# Recognition of the restriction alleviation protein Lar by a nanobody

A leucine projected from one strand of the target, the restriction alleviation protein Lar, into a ring of side chains from the starting nanobody's framework, CDR2 and CDR3. Neighbouring strand residues and a loop completed the site.

Target sequence: MAFAVARTPDEALLYAELAPCEDCGALATEWKQGLTSVDGELAISYLAACPGCGAGRELLFGMPAQETAPGPFPTFGGEEPSEIFDAGQWLEIADNAARDVPIDDAAEAGRRLALARAAVDEVVKFIPAGEHAVPDDAFWTEQGSRLRAGEPGRFRLERLLVVRDSYRGDA

Starting binder sequence: QLQLVESGGGLVQAGGSMRLSCAASGSISFYAMGWHRQAPGKQRELVAAIGGGQTYYDDSVKGRFTISRDNTKNTVYLQMNSLKVEDTAVYYCARMAYDSSGLQRYWGQGTQVTVSS

Folding the sequences together gives this model.
Amino acid sequence: MAFAVARTPDEALLYAELAPCEDCGALATEWKQGLTSVDGELAISYLAACPGCGAGRELLFGMPAQETAPGPFPTFGGEEPSEIFDAGQWLEIADNAARDVPIDDAAEAGRRLALARAAVDEVVKFIPAGEHAVPDDAFWTEQGSRLRAGEPGRFRLERLLVVRDSYRGDA
Amino acid sequence: QLQLVESGGGLVQAGGSMRLSCAASGSISFYAMGWHRQAPGKQRELVAAIGGGQTYYDDSVKGRFTISRDNTKNTVYLQMNSLKVEDTAVYYCARMAYDSSGLQRYWGQGTQVTVSS
Repeated sequence: MAFAVARTPDEALLYAELAPCEDCGALATEWKQGLTSVDGELAISYLAACPGCGAGRELLFGMPAQETAPGPFPTFGGEEPSEIFDAGQWLEIADNAARDVPIDDAAEAGRRLALARAAVDEVVKFIPAGEHAVPDDAFWTEQGSRLRAGEPGRFRLERLLVVRDSYRGDA
Repeated sequence: QLQLVESGGGLVQAGGSMRLSCAASGSISFYAMGWHRQAPGKQRELVAAIGGGQTYYDDSVKGRFTISRDNTKNTVYLQMNSLKVEDTAVYYCARMAYDSSGLQRYWGQGTQVTVSS
């Protein structure tokens, strides 16, 4: 049995915080990381109680080949693309992080823009060297595929880099 | 080539304590490490693991065994307290990681632990 790998704790926690409860749809933000064994295989676990209905929730990820050295949030991984979010999902994460950035909270604004920029970098990682757009096989969820179908031009390298640079706060 | 060498095994009376060590020939920083055991006639089973700032223990050893690591010495430890006869096994250190084929384990040679009543 193979588990999808979360490359870093930041990536795993982001995934967990965005996953709706199967019973009631609520999002949980208090996840306890651990290690567990499933059929003799080690997996990284994230456990929570659903804040909406109280159901126990568990997400399991495979261990990465090598743990990423600690870094400032967000650190989602090295050069390899995500296994747990597709390219469309990453772009939507960037959009949401950049939406309505608070003017009156510089620390939160900085955090939101750093997240948005890192999420665009995650989209770019799906583009093979020498190519100019995110390939079709980088879209494996309904959510991601719908964004690609509705706005395919957003997945061109040139445009992704312009968007990424706009999240630096350069004026 | 990574080499893992276990030590510290031997004979101990039930209720006693023992500490196993696993010395690695290279860095173990940023890798998940674990201890497995194989009793006579049984399959090798995961006993404890450490990785990502977290620990795992099989229910049969929880509260009695403690896994730890010293990355500056490239060494993993297993402190075993309140030993029982059923803890008798060869104990193997492993470096563990997933790849496209699933969980990969790079084994040491093993060290015998025998618990007498």

Residues are numbered sequentially along each chain, not by an antibody scheme. The target's leucine, Leu42, belonged to a strand surface that included Gln33 to Ser37, Glu41 and Ile44, while its loop presented Met63 to Glu67. All structures and changes in binding described here were predicted, and none was measured. Each candidate was made from the parent sequence, the best design up to that point, and only an improvement replaced that parent.

Candidate 1. With leucine in place of Gln54, predicted binding resembled that of the parent sequence. The CDR2 glutamine had rested against the target's Gln33, Gly34 and Leu35, and leucine covered the same stretch, suggesting that the amide was dispensable. Elsewhere, CDR3 lost contacts with the target's Phe3, Gly62 and Ala65. The edit was not kept.

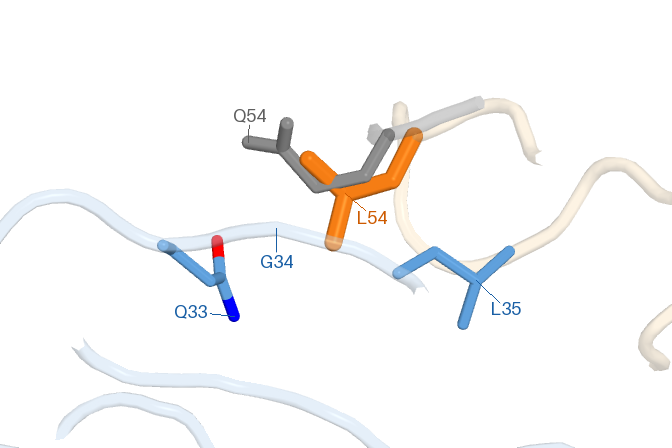
Leucine in place of Gln54 is shown with target Gln33, Gly34 and Leu35, the old side chain in gray, the new in orange and the target residues in blue. The close-ups each come from a single predicted structure, whose polar contacts are dashed; the text follows the consensus of the predictions, so the two can differ.

Candidate 2. In the variant with leucine in place of Tyr56, modelled recognition of the target was far poorer. This CDR2 tyrosine had spanned the target's Leu35, Thr36, Ser37 and Leu42. A branched aliphatic group may have fitted that surface less well than a flat ring with a polar tip, but the variant could not be placed reliably. Tyrosine stayed.

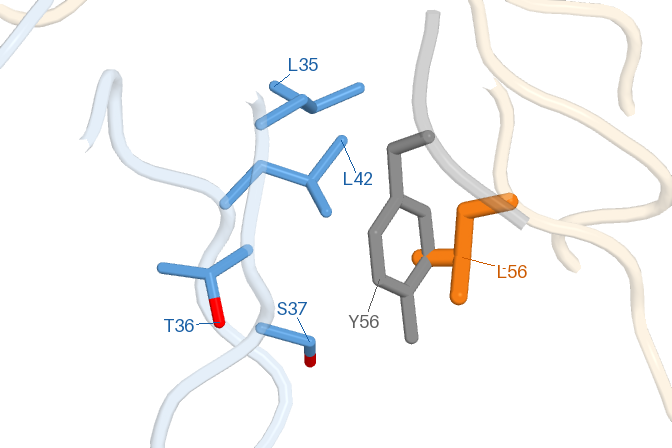
Leucine in place of Tyr56 is shown with target Leu35, Thr36, Ser37 and Leu42.

Candidate 3. Isoleucine in place of Gly51, set against the parent sequence, gave weaker predicted binding. The CDR2 glycine had only grazed the target's Leu35 and Glu67. No dependable structure emerged for the variant, although isoleucine branches next to the backbone and may have been the wrong shape for the space. The edit was dropped.

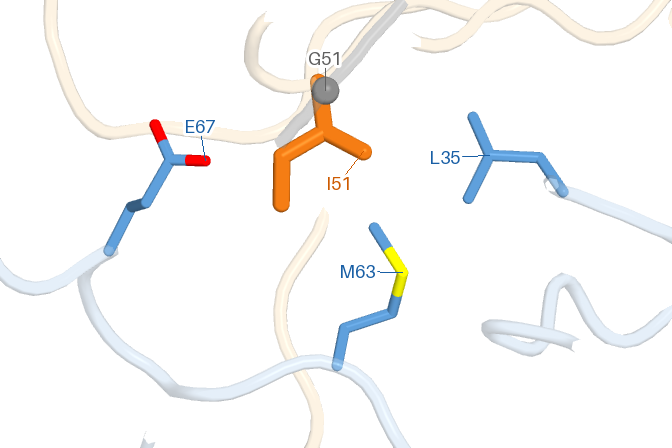
Isoleucine in place of Gly51 appears beside target Leu35, Met63 and Glu67.

Candidate 4. According to the prediction, the variant with tyrosine in place of Phe30 bound about as well as the parent sequence. Both CDR1 residues lay against the target's Glu67 and Ala69 and made a backbone-to-backbone hydrogen bond with Glu67, so the added hydroxyl brought no new partner. The binder's Leu46 left target Leu42, and its Arg105 lost a salt bridge to target Glu41, at little apparent cost. Phenylalanine remained.

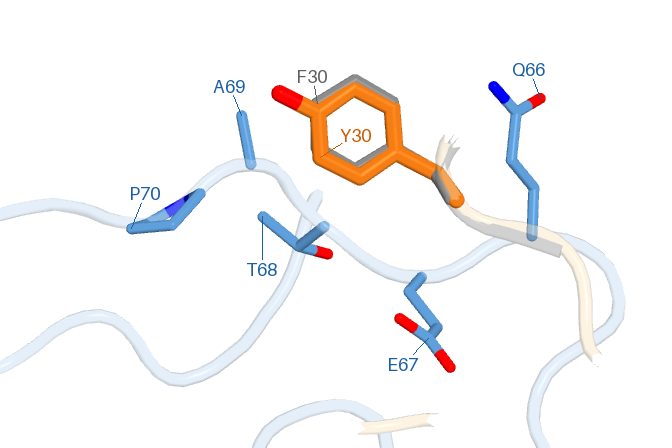
Tyrosine in place of Phe30 is shown along target residues Gln66 to Pro70.

Candidate 5. With lysine in place of Ala32, computed binding trailed far behind that of the parent sequence. The small CDR1 alanine had sat just within reach of the target's Met63 and Glu67. A long, charged side chain may have been hard to accommodate there, even near a glutamate, though the variant's geometry was too uncertain to confirm this. Alanine was retained.

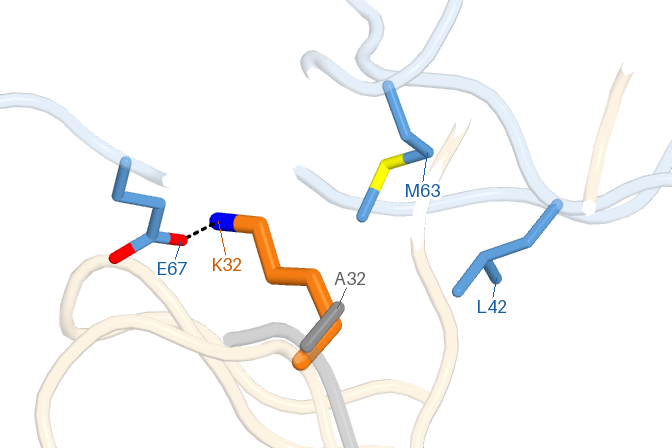
Lysine in place of Ala32 appears with target Leu42, Met63 and Glu67.

Candidate 6. In the variant with lysine in place of Tyr31, predicted recognition was essentially intact. The CDR1 tyrosine had leaned on the target's Gln66 and hydrogen-bonded to it, whereas lysine merely brushed Ala65 to Glu67. New contacts may have compensated: the binder's Arg95 bonded to the backbone of target Ala65, and its Tyr98 reached target Ala2. The parent sequence stood.

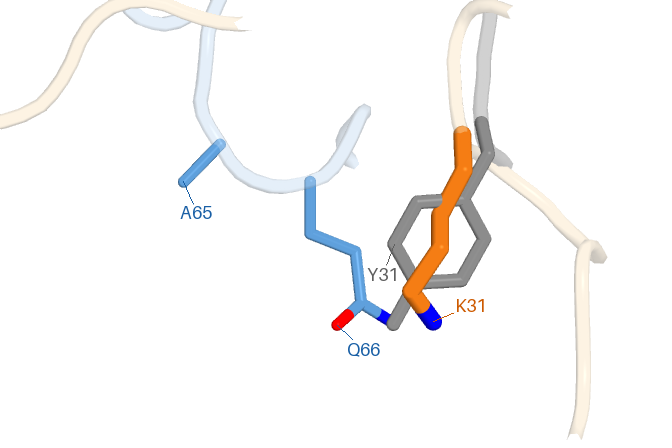
Lysine in place of Tyr31 is shown near target Ala65 and Gln66.

Candidate 7. Proline in place of Tyr98, compared with the parent sequence, gave stronger predicted binding. The CDR3 tyrosine had touched the target's Phe3, Leu42, Gly62 and Met63, with hydrogen bonds to the backbones of Leu42 and Met63. Proline instead settled against the target's Pro64 and Ala65. The binder's Phe30 gained contact with target Gln66, while its Tyr31 lost the bond to that residue and its Ala97 parted from target Ala65. These contacts alone did not explain the gain, but proline restricts the backbone and may have held CDR3 in a suitable shape. The edit was carried forward.

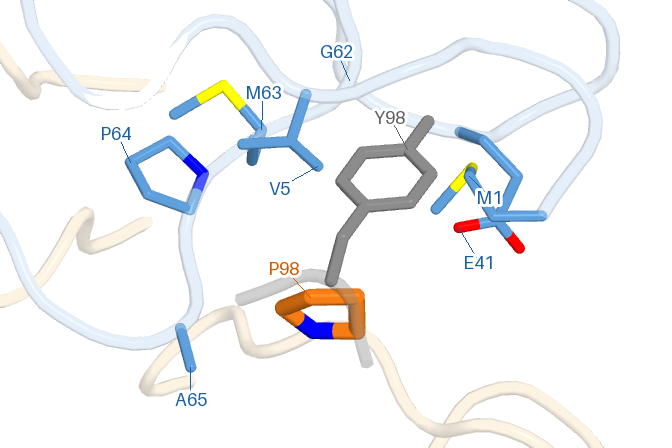
Proline in place of Tyr98 is shown with target residues including Glu41 and Gly62 to Ala65.

Candidate 8. By the prediction, the variant with tryptophan in place of Ala97 bound far worse than the parent sequence. This CDR3 alanine no longer had a steady target contact, and the variant yielded no trustworthy complex. The bulky indole may have crowded the interface or distorted the loop beside the new proline. The edit was discarded.

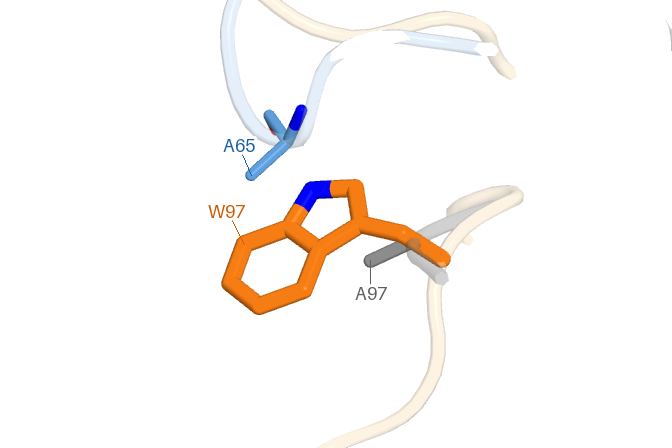
Tryptophan in place of Ala97 is laid onto the parent's pose beside target Ala65.

Candidate 9. With tyrosine in place of Gly51, modelled binding surpassed that of the parent sequence. Where glycine had scarcely reached the target, the ring met Leu35 and Ile44 on its strands and Met63, Pro64 and Glu67 on its loop. The binder's Tyr31 regained its bond to target Gln66 and its Ser101 met target Ala65, although its Phe30, Gly52 and Leu35-facing Gln54 gave up some contact. Given the result with isoleucine, the benefit probably came from a flat ring long enough to bridge this largely nonpolar gap, rather than from hydrophobicity alone. The edit entered the parent sequence.

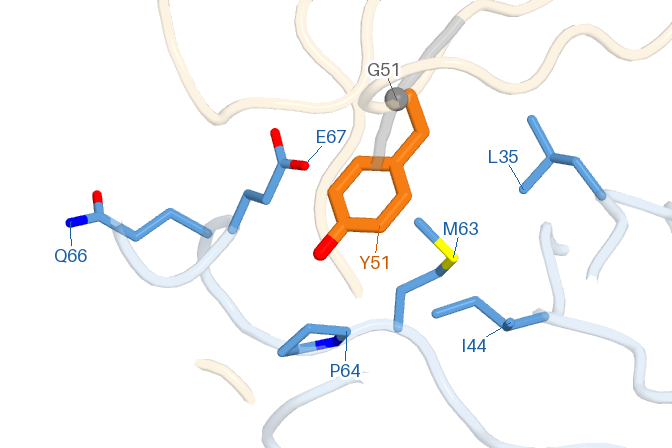
Tyrosine in place of Gly51 appears among target Leu35, Ile44, Met63, Pro64, Gln66 and Glu67.

Candidate 10. In the variant with valine in place of Pro98, predicted recognition was poorer. Proline by then rested on the target's Met63, whereas valine only skimmed Met63 to Ala65, and the binder's Ser101 and Leu103 both lost hold of target Ala65. Valine is similar in size but lacks the ring, which supported the inference that proline organised CDR3. Proline was kept.

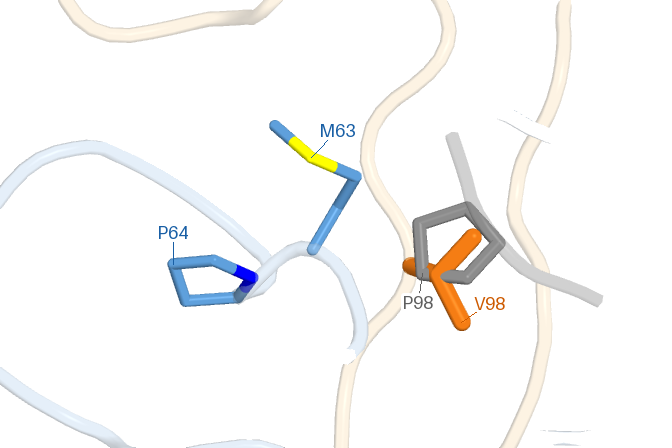
Valine in place of Pro98 is shown beside target Met63 and Pro64.

Candidate 11. Glutamate in place of Met96, weighed against the parent sequence, was roughly equivalent in computed binding. Both CDR3 side chains lay on the target's Leu42, glutamate presumably through its methylene groups. The binder's Asp99 gained packing and a backbone hydrogen bond with target Glu41, while its Ser101 left target Ala65. Methionine stayed.

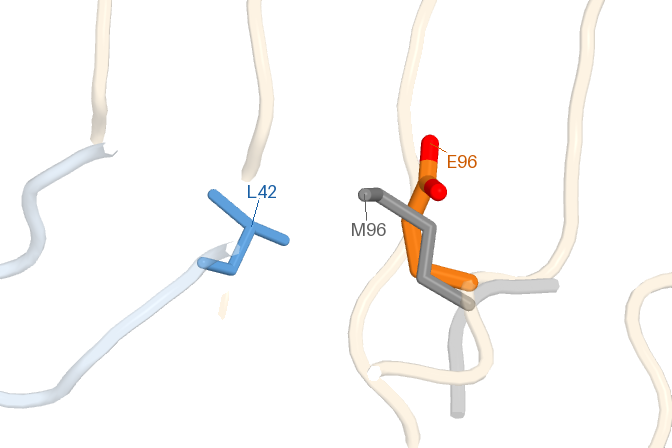
Glutamate in place of Met96 appears next to target Leu42.

Candidate 12. According to the prediction, the variant with aspartate in place of Ala49 and leucine in place of Pro98 bound far worse than the parent sequence. The CDR2 alanine had contacted the target's Leu42, and the proline its Met63; neither replacement could be positioned with confidence. A charge against leucine and a loosened CDR3 were both plausible costs, but their shares could not be separated. Neither edit was kept.

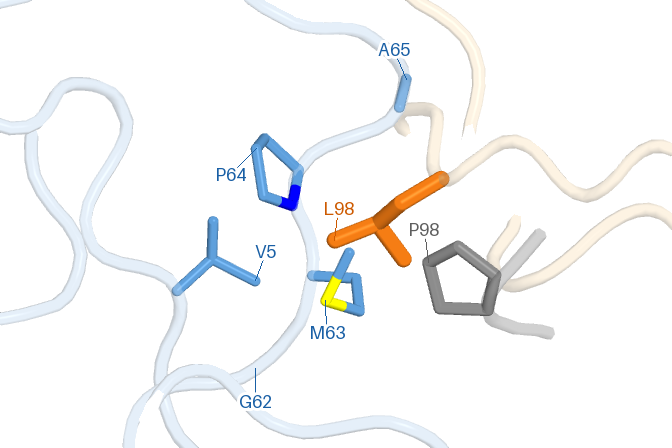
Leucine in place of Pro98 is laid onto the parent's pose with target Val5 and Gly62 to Ala65.

Candidate 13. With glycine in place of Phe30 and leucine in place of Gln54, predicted binding exceeded that of the parent sequence. Glycine gave up the ring's contacts with target Glu67 and Ala69 but preserved the backbone bond to Glu67, and the binder's Ser29 gained a backbone hydrogen bond with target Gln66. Leucine covered the target's Gln33 and Gly34 and recovered the contact with Leu35 that glutamine had lost. Leucine alone had been neutral in an earlier parent, so either edit or the pair could have been responsible here. Both were carried forward.

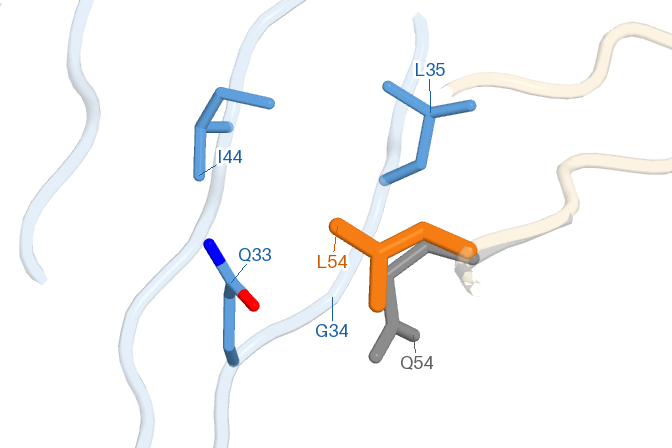
Leucine in place of Gln54 is shown with target Gln33, Gly34, Leu35 and Ile44.

Candidate 14. In the variant with threonine in place of Tyr56, modelled recognition was about the same. Threonine held the target's Leu35 and Thr36 but not Ser37. In CDR3, Pro98 reached target Pro64, Leu103 moved from target Ala65 to Glu41 and Leu42, and Asp99 no longer sat near the like charge of target Glu41. The contrast with leucine at this position may have reflected threonine's polarity and preference for strands, or the support of the intervening edits. Tyrosine remained.

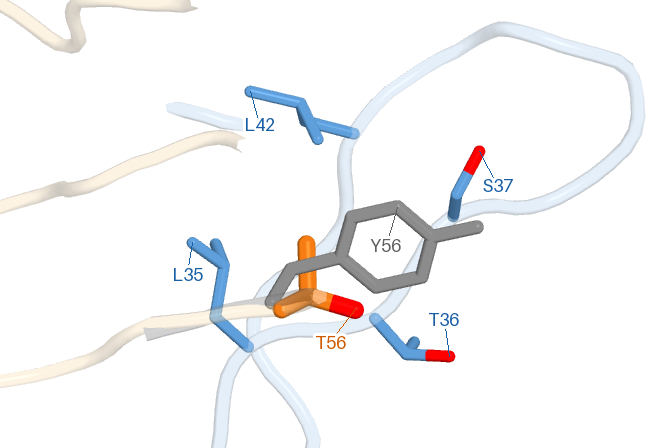
Threonine in place of Tyr56 appears with target Leu35, Thr36, Ser37 and Leu42.

Candidate 15. Lysine in place of Tyr31, set against the current parent sequence, gave about equivalent predicted binding. A hydrogen bond to the target's Gln66 replaced the ring's packing there, and the binder's Asp99 was no longer close to target Glu41. The position had thus tolerated lysine in two backgrounds, but the edit was not adopted.

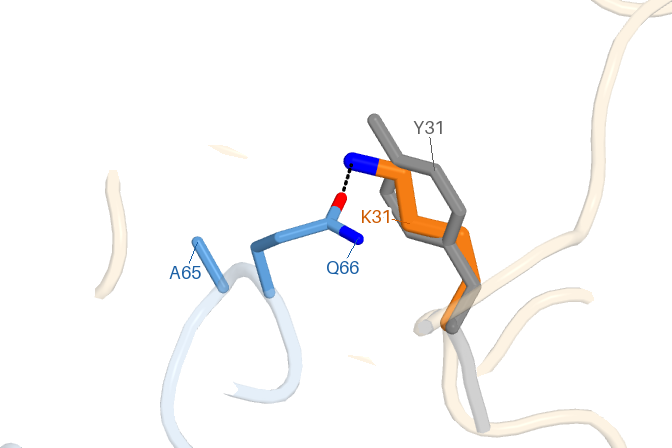
Lysine in place of Tyr31 appears beside target Ala65 and Gln66.

Candidate 16. By the prediction, the variant with asparagine in place of Asp99 and glycine in place of Leu103 bound much as the parent sequence did. Asparagine removed a negative charge near the target's Glu41 and made only glancing contact with its Met1, while glycine forfeited the contact with target Ala65. These CDR3 edits may each have mattered little, or may have cancelled. Neither was retained.

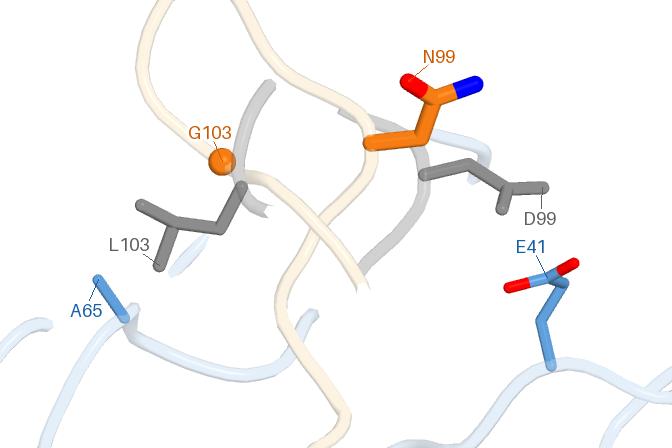
Asparagine in place of Asp99 and glycine in place of Leu103 are shown with target Glu41 and Ala65.

The best design was candidate 13, carrying Gly30, Tyr51, Leu54 and Pro98. Its interface was modelled with confidence, and its predicted binding was far better than that of the starting nanobody.

Final binder sequence: QLQLVESGGGLVQAGGSMRLSCAASGSISGYAMGWHRQAPGKQRELVAAIYGGLTYYDDSVKGRFTISRDNTKNTVYLQMNSLKVEDTAVYYCARMAPDSSGLQRYWGQGTQVTVSS

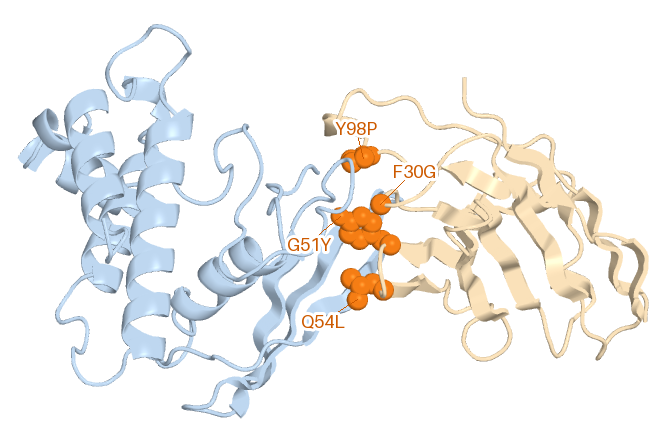
The final complex shows the target in pale blue and the binder in pale orange, with side chains that differ from the start as orange spheres.

The predictions favored a binder that engaged the target's strands and loop together. In CDR2, this meant tyrosine at position 51 to bridge them, leucine at 54 along target Gln33 to Leu35, and tyrosine at 56, where threonine also served in the improved background. In CDR3, they favored proline at 98 against the target's loop, while the binder's Ala49 and Met96 covered target Leu42. CDR1 held target Gln66 and Glu67 largely through backbone hydrogen bonds, so glycine sufficed at 30, at least alongside Leu54. Binder positions 31, 96, 99 and 103 tolerated the edits tried.

The predictions disfavored lysine at 32 and tryptophan at 97, where alanines with little target contact nevertheless appeared to leave scant room. They also disfavored branched aliphatic residues as tried at 51 (isoleucine), 56 (leucine) and 98 (valine), and the pairing of aspartate at 49 with leucine at 98. At this site, side-chain shape and backbone constraint appeared to count for more than added hydrophobic bulk.